The target was a bacterial helix-turn-helix family protein.

Target sequence: MPRIDERSWKKIFELGNNGKYDDEAYAEILATVLNLRVEKGLTQSDVARISGLSTSMISKIESQYTVPSVKNFLRYIFALDLDWELVHKR

Starting antibody Fv, numbered sequentially along each chain: VH: EVQLVQSGAEVKKPGESLRISCKGSGYSDTIDFTEWVRQMPGKGLEWMGDIISYYEFTNYSPSFQGHVTISADKSISTAYLQWSSLKASDTAMYYCARRSFGSVKRTIYWGQGTLVTVSS VL: DIVMTQTPLSLPVTPGEPASISCKSSQSLLEPGTGKQDLTWYLQKPGQSPQLLIYWGTKRASGVPDRFSGSGSGTDFTLKISRVEAEDVGVYYCQNRNAGSFTFGQGTKLEIK

Backbone model:
């Protein structure tokens, strides 16, 4: 039985535990937020100034080159006059 | 209906201070970008800088950094452009432009312009 | 700062004829990942404040006739007027909105000849 370090187990766990749904949900959320930015006529530079993130960071988030920390993602959506809430699954 | 009304024309001498204003009315959004644009006589448009009124975050063109001050009083929907010491080369028309970021449709409103004449 | 270069600087046109104005930026105005171009066009009619024509390089502002169209990508942009009318007289400006300093082109004066 091959040895797998803890980081490898976490990666396997994530892929096997709703990973596909989670990736699709994140992509859908991001697409919605991005469309709002474009509809508002705000540039990536405008959002960077409001959020305190770099323009490079905004670009990487929107292209899905990086997945930001929760704090940085909140900065991004708050800069677009959005909020968030947690809802219970049924 | 959104309108931007700028303060009246000014005739000044070199070395004098000046503050001109850009007041919005009919504005429904709490957060906006107010930009200042210079147009020297017979010349093109030059972007000077802007302010996000709610946060009072300013950004200046390198050509104007340190030469003017942009400020705002969000309680009266007014932005300001200020010189501590005018030069003859400051003779120009000054426009403000404002855009809302709370609307889902891009709109840019322009003031009527403020003519500033600086001569000895 | 991004330098915006317009050509021609003066554009005499016969009414009903097309017109084309070029704007070139010293750096790409492309938003990575979105494909949007941070390029805006304005018209300043004689004695008036500027007015928005085109944003995102290609989108007409509200109330702008469909004879106006914007195109181009990266560093090269074009404003076209399919049939020039007398009311189109004025100075046309492109503006970069990609960087923190939103520089204008020099302007193109459109005149009826």
């Amino acid at each position: 039985m091959p040895r797998i370090d803890e980081r490898s187990w976490k990666k396997i766990f994530e892929l096997g535990n709703n990973g596909k749904y989670d990736d699709e949900a994140y992509a859908e959320i991001l697409a919605t937020v991005l469309n709002l930015r474009v509809e508002k006529g705000l540039t990536q530079s405008d959002v960077a100034r409001i959020s305190g993130l770099s323009t490079s960071m905004i670009s990487k988030i929107e292209s899905q080159y990086t997945v930001p920390s929760v704090k940085n993602f909140l900065r991004y959506i708050f800069a677009l006059d959005l909020d968030w809430e947690l809802v219970h699954k049924r | 209906e959104v309108q931007l009304v700028q303060s009246g024309a000014e005739v000044k001498k070199p070395g004098e201070s000046l503050r001109i204003s850009c007041k919005g009315s009919g504005y429904s959004d709490t957060i906006d970008f107010t930009e200042w644009v210079r147009q020297m006589p017979g010349k093109g448009l030059e972007w000077m800088g802007d302010i996000i009124s709610y946060y009072e975050f300013t950004n200046y063109s390198p050509s104007f950094q340190g030469h003017v001050t942009i400020s705002a009083d969000k309680s009266i929907s007014t932005a300001y452009l200020q010189w501590s010491s005018l030069k003859a080369s400051d003779t120009a028309m000054y426009y403000c432009a404002r855009r809302s970021f709370g609307s889902v449709k891009r709109t840019i409103y322009w003031g009527q312009g403020t003519l500033v004449t600086v001569s000895s | 700062d991004i330098v915006m270069t317009q050509t021609p600087l003066s554009l005499p046109v016969t009414p009903g004829e097309p017109a084309s104005i070029s704007c070139k930026s010293s750096q790409s105005l492309l938003e990575p990942g979105t494909g949007k171009q941070d390029l805006t066009w304005y018209l300043q009619k004689p004695g008036q404040s500027p007015q928005l024509l085109i944003y995102w390089g290609t989108k007409r502002a509200s109330g702008v006739p469909d004879r106006f169209s914007g195109s181009g990508s990266g560093t090269d942009f074009t404003l076209k007027i399919s049939r020039v009318e007398a009311e189109d007289v004025g100075v046309y400006y492109c503006q970069n909105r990609n960087a923190g300093s939103f520089t204008f082109g020099q302007g193109t004066k459109l005149e009826i000849k």

All structures and binding outcomes here were computed, and none was measured.

## Design 1

Heavy p.Phe57Tyr + light p.Ala99Val left predicted affinity essentially unchanged. Heavy Tyr57 lost the main-chain hydrogen bond that phenylalanine had made to target Arg49, while light Val99 only grazed target Ser45 and Thr55. The starting antibody remained the reference.

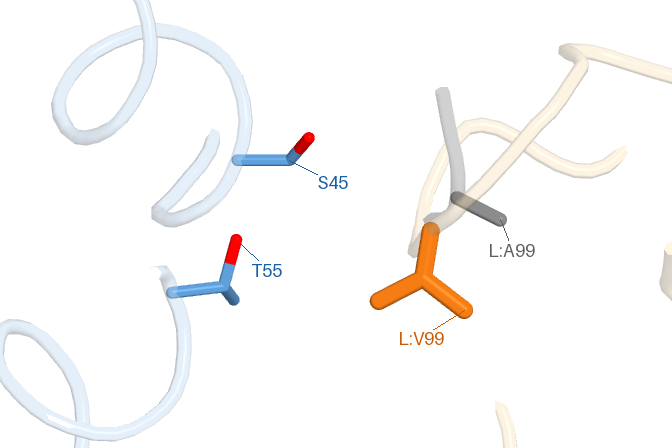
Light p.Ala99Val is shown near target Ser45 and Thr55, with the old side chain gray, the new one orange and the target blue. The close-ups each come from a single predicted structure, whose polar contacts are dashed; the text counts only contacts that most of the models share.

## Design 2

Heavy p.Ile52Arg + heavy p.Phe101Met was predicted to bind worse. Heavy Ile52 had rested against target Arg49, and heavy Phe101 against target Leu42 and Ile50. The variant could not be placed reliably, so repulsion between the two arginines is only a possible explanation.

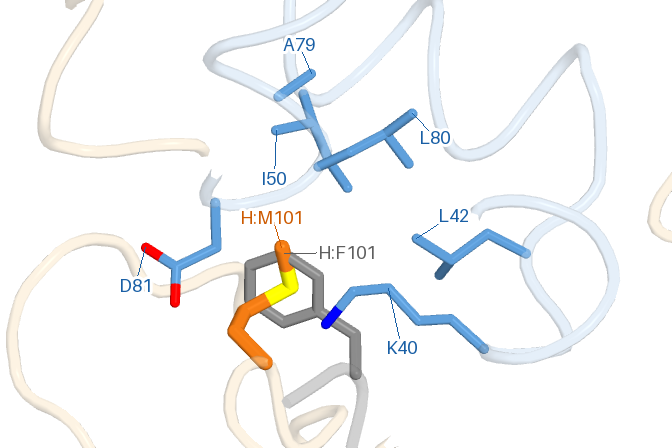
Heavy p.Phe101Met is shown with target residues including Leu42, Ile50 and Asp81.

## Design 3

Predicted affinity decreased with heavy p.Gly102Tyr + light p.Glu31Tyr. Heavy Gly102 had only skimmed target Lys40, but light Glu31 had formed a salt bridge with target Arg37 and a hydrogen bond to the Gln44 backbone. No trustworthy complex emerged, though losing that charge pair may have contributed.

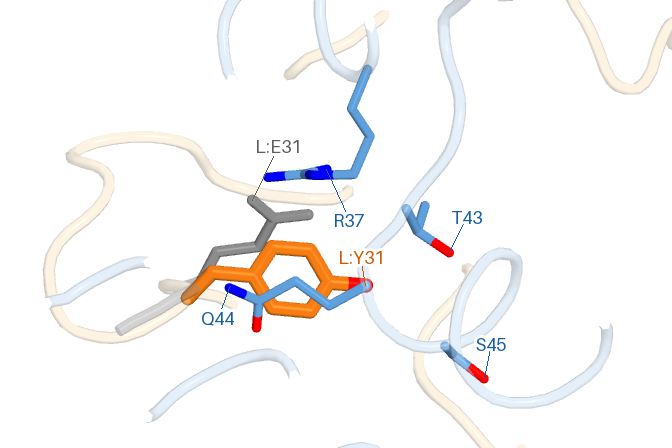
Light p.Glu31Tyr is overlaid on the reference pose near target Arg37 and Gln44.

## Design 4

Heavy p.Asp50Tyr + light p.Asp38Ile was predicted to diminish binding. Heavy Asp50 had formed a salt bridge with target Arg49, and light Asp38 had lain against target Thr43. The new binding arrangement was uncertain, but tyrosine could not have supplied the negative charge that suited Arg49.

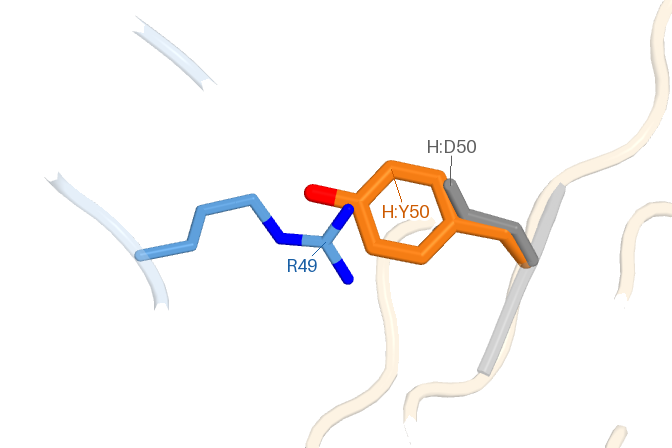
Heavy p.Asp50Tyr is overlaid on the reference pose beside target Arg49.

## Design 5

The modelled interaction held about steady with heavy p.Ser103Ala + light p.Gly100Ala. Heavy Ala103 made a main-chain hydrogen bond to target Lys40, which serine had only brushed, while light Ala100 lost glycine's faint contact with target Ser45. Neither substitution was kept.

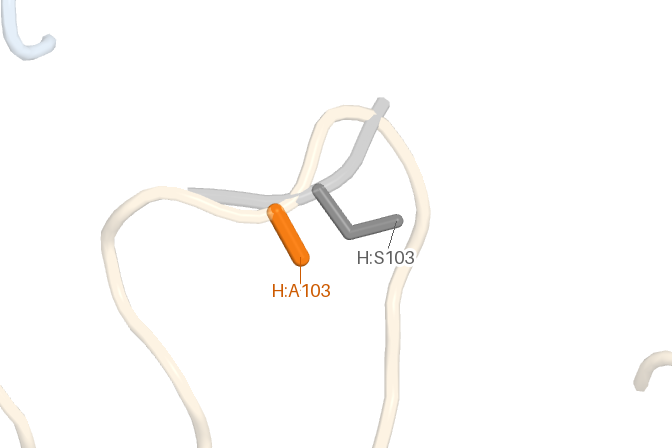
Heavy p.Ser103Ala is shown, with no target residue close enough to be drawn.

## Design 6

Predicted affinity increased with heavy p.Arg106Leu + light p.Asp38Tyr. In CDR-H3, Arg106 had touched target Gly41 and hydrogen-bonded to its backbone. Leu106 instead lay against target Lys40 and Gly41 and made a backbone-to-backbone hydrogen bond with Glu39. Light Tyr38 preserved the contact with target Thr43.

Elsewhere, heavy Ile31 reached target Ile50, heavy Tyr55 bonded to that residue's backbone, and heavy Ser103 bonded to target Lys40, although light Thr34 left target Leu34. The uncharged replacements may have fitted better where the target's helix gives way to a loop, but neither could be credited alone. This design became the reference.

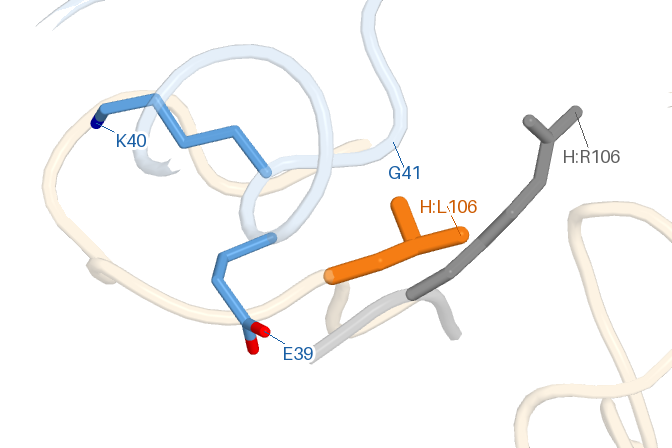
Heavy p.Arg106Leu is shown with target Glu39, Lys40 and Gly41.

## Design 7

Heavy p.Tyr55Phe + heavy p.Leu106Pro was predicted to bind far worse, and its position on the target was unresolved. Phenylalanine lacked the hydroxyl with which heavy Tyr55 had presumably bonded to the backbone of target Ile50. Proline, with its constrained ring and no amide hydrogen, may have disrupted the backbone pairing of heavy position 106 with target Glu39.

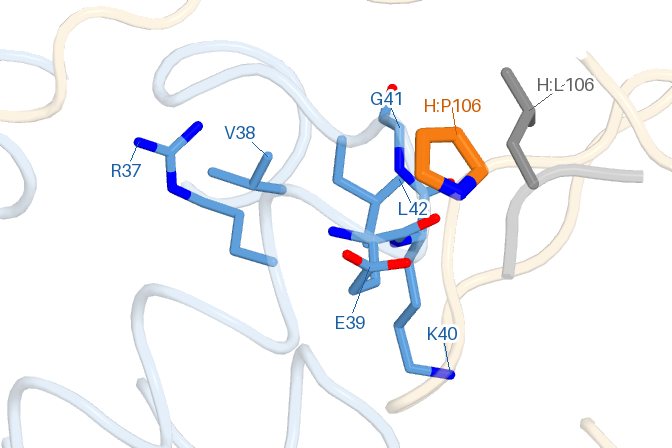
Heavy p.Leu106Pro is overlaid on the reference pose near target Glu39, Lys40 and Gly41.

## Design 8

The modelled interaction became much stronger with heavy p.Phe101Ile + light p.Tyr55Leu. Heavy Ile101 kept a main-chain hydrogen bond to target Lys40 and exchanged phenylalanine's contact with target Ile50 for Leu42 and Asp81. In the light framework, Tyr55 had bonded to the backbone of target Glu39 and pressed against Gly41, whereas Leu55 only grazed Val38 and Gly41.

Heavy Phe57 regained its bond to target Arg49 and light Thr34 returned to target Leu34, while heavy Val104 eased away from target Leu36. The smaller side chains may have let the loops settle better, though the contacts did not fully explain so large a gain. Both substitutions were carried into the new reference.

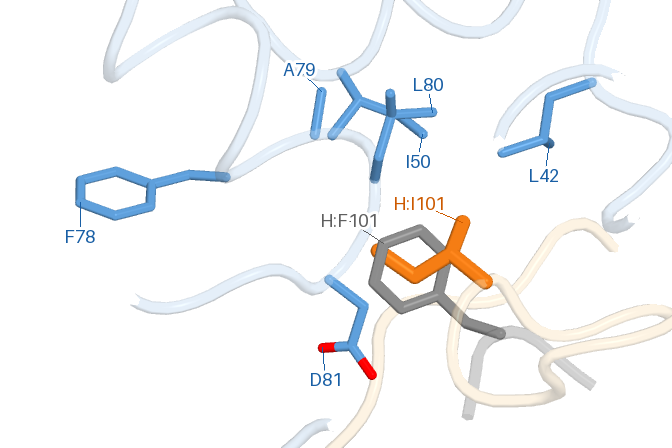
Heavy p.Phe101Ile is shown with target residues including Leu42, Ile50 and Asp81.

## Design 9

With heavy p.Phe33Leu + heavy p.Phe57Pro, predicted affinity decreased. Heavy Phe33 had spanned target Asp46 and Ile50, but leucine retained only Asp46. Heavy Pro57 preserved the main-chain bond to target Arg49, while light Trp56 lost target Thr43. Reduced coverage of the target helix may have mattered, even though heavy Ile52 now reached Ile50.

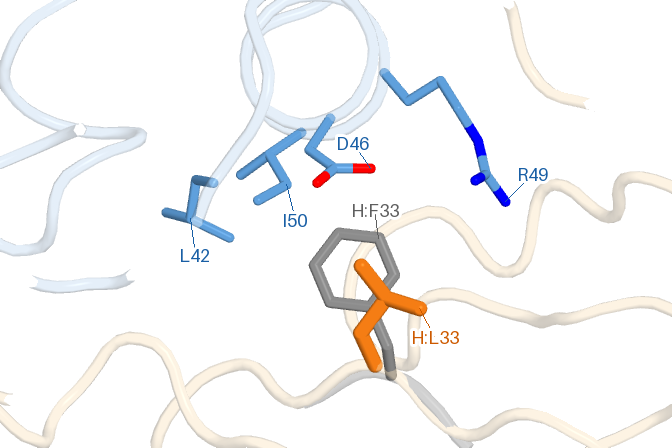
Heavy p.Phe33Leu is shown with target Leu42, Asp46, Arg49 and Ile50.

## Design 10

Heavy p.Ser103Tyr + light p.Thr34Leu was predicted to diminish binding sharply. Heavy Tyr103 kept the bond to target Lys40, and the new light-chain leucine added target Asn35 and Val38 to threonine's contact with target Leu34. However, heavy Ile31, Tyr55 and Phe57 lost interactions with target Ile50 or Arg49. Like charges also drew close, heavy Asp50 to target Asp46 and heavy Arg99 to target Arg49, suggesting that the added bulk had shifted the interface.

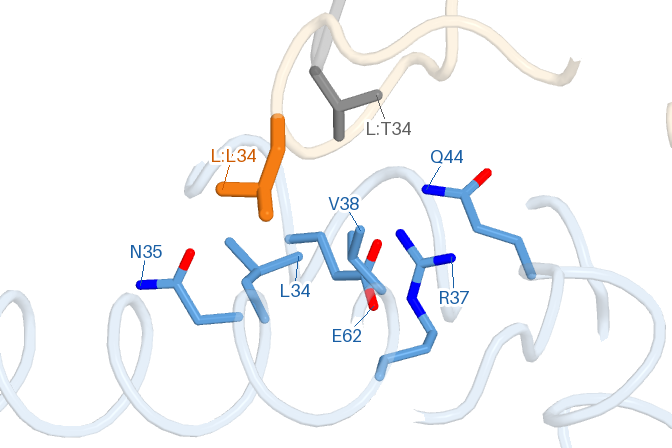
Light p.Thr34Leu is shown with target residues including Leu34, Asn35 and Val38.

## Design 11

Predicted affinity decreased steeply with heavy p.Ile101Tyr + heavy p.Ser103Glu. Heavy Tyr101 kept isoleucine's contacts, added target Ile50, Ala79 and Leu80, and bonded to the Ala79 backbone. Heavy Glu103 lost serine's bond to target Lys40 and formed no salt bridge in return, while heavy Tyr55 lost its bond to target Ile50. Wider contact at one position evidently did not ensure a better overall fit.

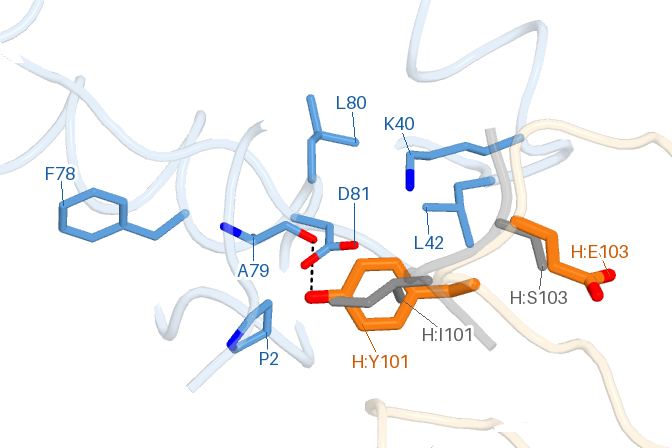
Heavy p.Ile101Tyr + heavy p.Ser103Glu is shown with target residues including Lys40, Leu42 and Ala79.

## Design 12

The modelled interaction got weaker with heavy p.Val104Asn + light p.Lys59His. Heavy Asn104, like valine, only brushed target Leu36, Glu39 and Lys40. Light Lys59 had formed a salt bridge with target Glu39, but the shorter, mostly neutral histidine found no lasting partner, a plausible cause of the decline.

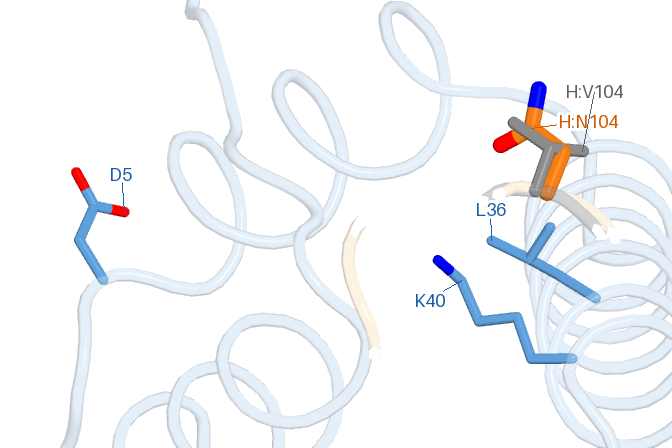
Heavy p.Val104Asn is shown with target Asp5, Leu36 and Lys40.

## Design 13

Heavy p.Phe33Met + heavy p.Gly102Gln was predicted to bind worse. Heavy Met33 only skimmed target Asp46 and Ile50, where phenylalanine had sat firmly. Heavy Gln102 stayed as peripheral to target Lys40 and Asp81 as glycine had been. Together with design 9, this suggested that a flat aromatic ring at heavy position 33 suited the helix surface.

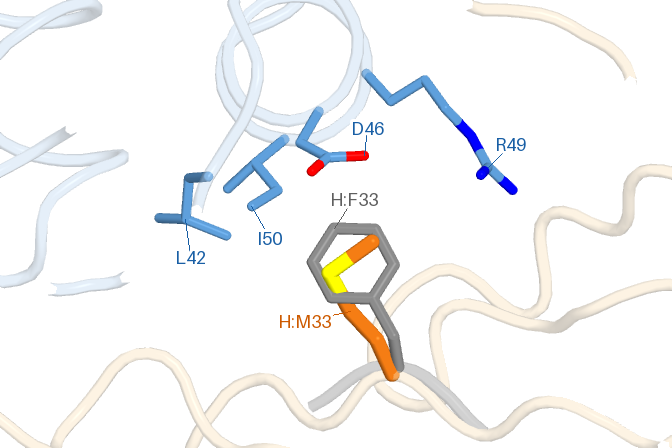
Heavy p.Phe33Met is shown with target Leu42, Asp46, Arg49 and Ile50.

## Design 14

For heavy p.Ile31Phe + light p.Thr34Trp, predicted affinity decreased. Heavy Phe31 kept the contact with target Ile50, and light Trp34 retained target Leu34 while adding Glu62. Light Tyr38 also gained a bond to the backbone of target Gln44. These contacts did not explain the decline.

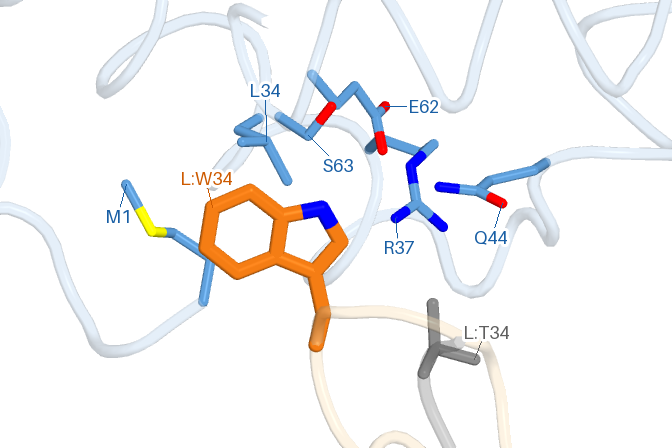
Light p.Thr34Trp is shown with target residues including Leu34, Arg37 and Glu62.

## Design 15

Heavy p.Asn59Lys + heavy p.Leu106Arg weakened the modelled interaction. Heavy Lys59 placed a positive charge against target Arg49, which asparagine had only grazed. Heavy Arg106 traded leucine's packing and backbone bond for a salt bridge with target Glu39, apparently displacing light Lys59 from that partner. Heavy Phe57 and Ser103 also lost their bonds to the target. Repulsion and competition for Glu39 may both have contributed.

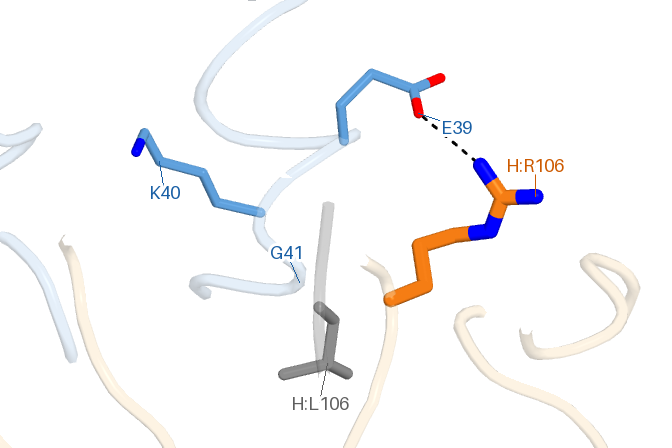
Heavy p.Leu106Arg is shown with target Glu39, Lys40 and Gly41.

## What the predictions favored

Design 8 was the best overall, carrying heavy p.Phe101Ile + heavy p.Arg106Leu + light p.Asp38Tyr + light p.Tyr55Leu. It was predicted to bind far better than the starting antibody, with moderate confidence in the modelled interface.

Final sequence: VH: EVQLVQSGAEVKKPGESLRISCKGSGYSDTIDFTEWVRQMPGKGLEWMGDIISYYEFTNYSPSFQGHVTISADKSISTAYLQWSSLKASDTAMYYCARRSIGSVKLTIYWGQGTLVTVSS VL: DIVMTQTPLSLPVTPGEPASISCKSSQSLLEPGTGKQYLTWYLQKPGQSPQLLILWGTKRASGVPDRFSGSGSGTDFTLKISRVEAEDVGVYYCQNRNAGSFTFGQGTKLEIK

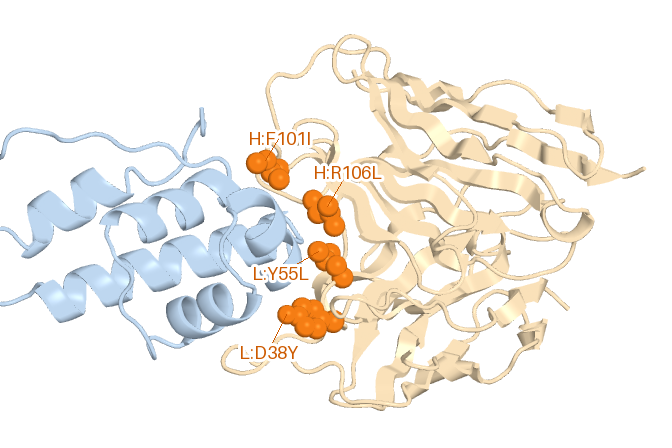
The final complex is shown with the target pale blue, the binder pale orange and the side chains that differ from the start as orange spheres.

Because substitutions came in pairs, preferences at individual positions remained inferences. Along target Glu39 to Thr43, the predictions favored aliphatic side chains at heavy 101 and 106, leucine at light 55, and aromatic rings at light 38 and 56, supported by main-chain hydrogen bonds from CDR-H3. Around target Ile50, they favored heavy Ile31, the ring of heavy Phe33 and the hydroxyl-bearing heavy Tyr55.

Four charge pairs completed the interface: heavy Asp50 with target Arg49, heavy Arg99 with target Asp46, light Glu31 with target Arg37, and light Lys59 with target Glu39. The predictions favored keeping these and avoiding added positive charge beside target Arg49, proline at heavy 106, and much larger side chains at heavy 102, heavy 103 or light 34.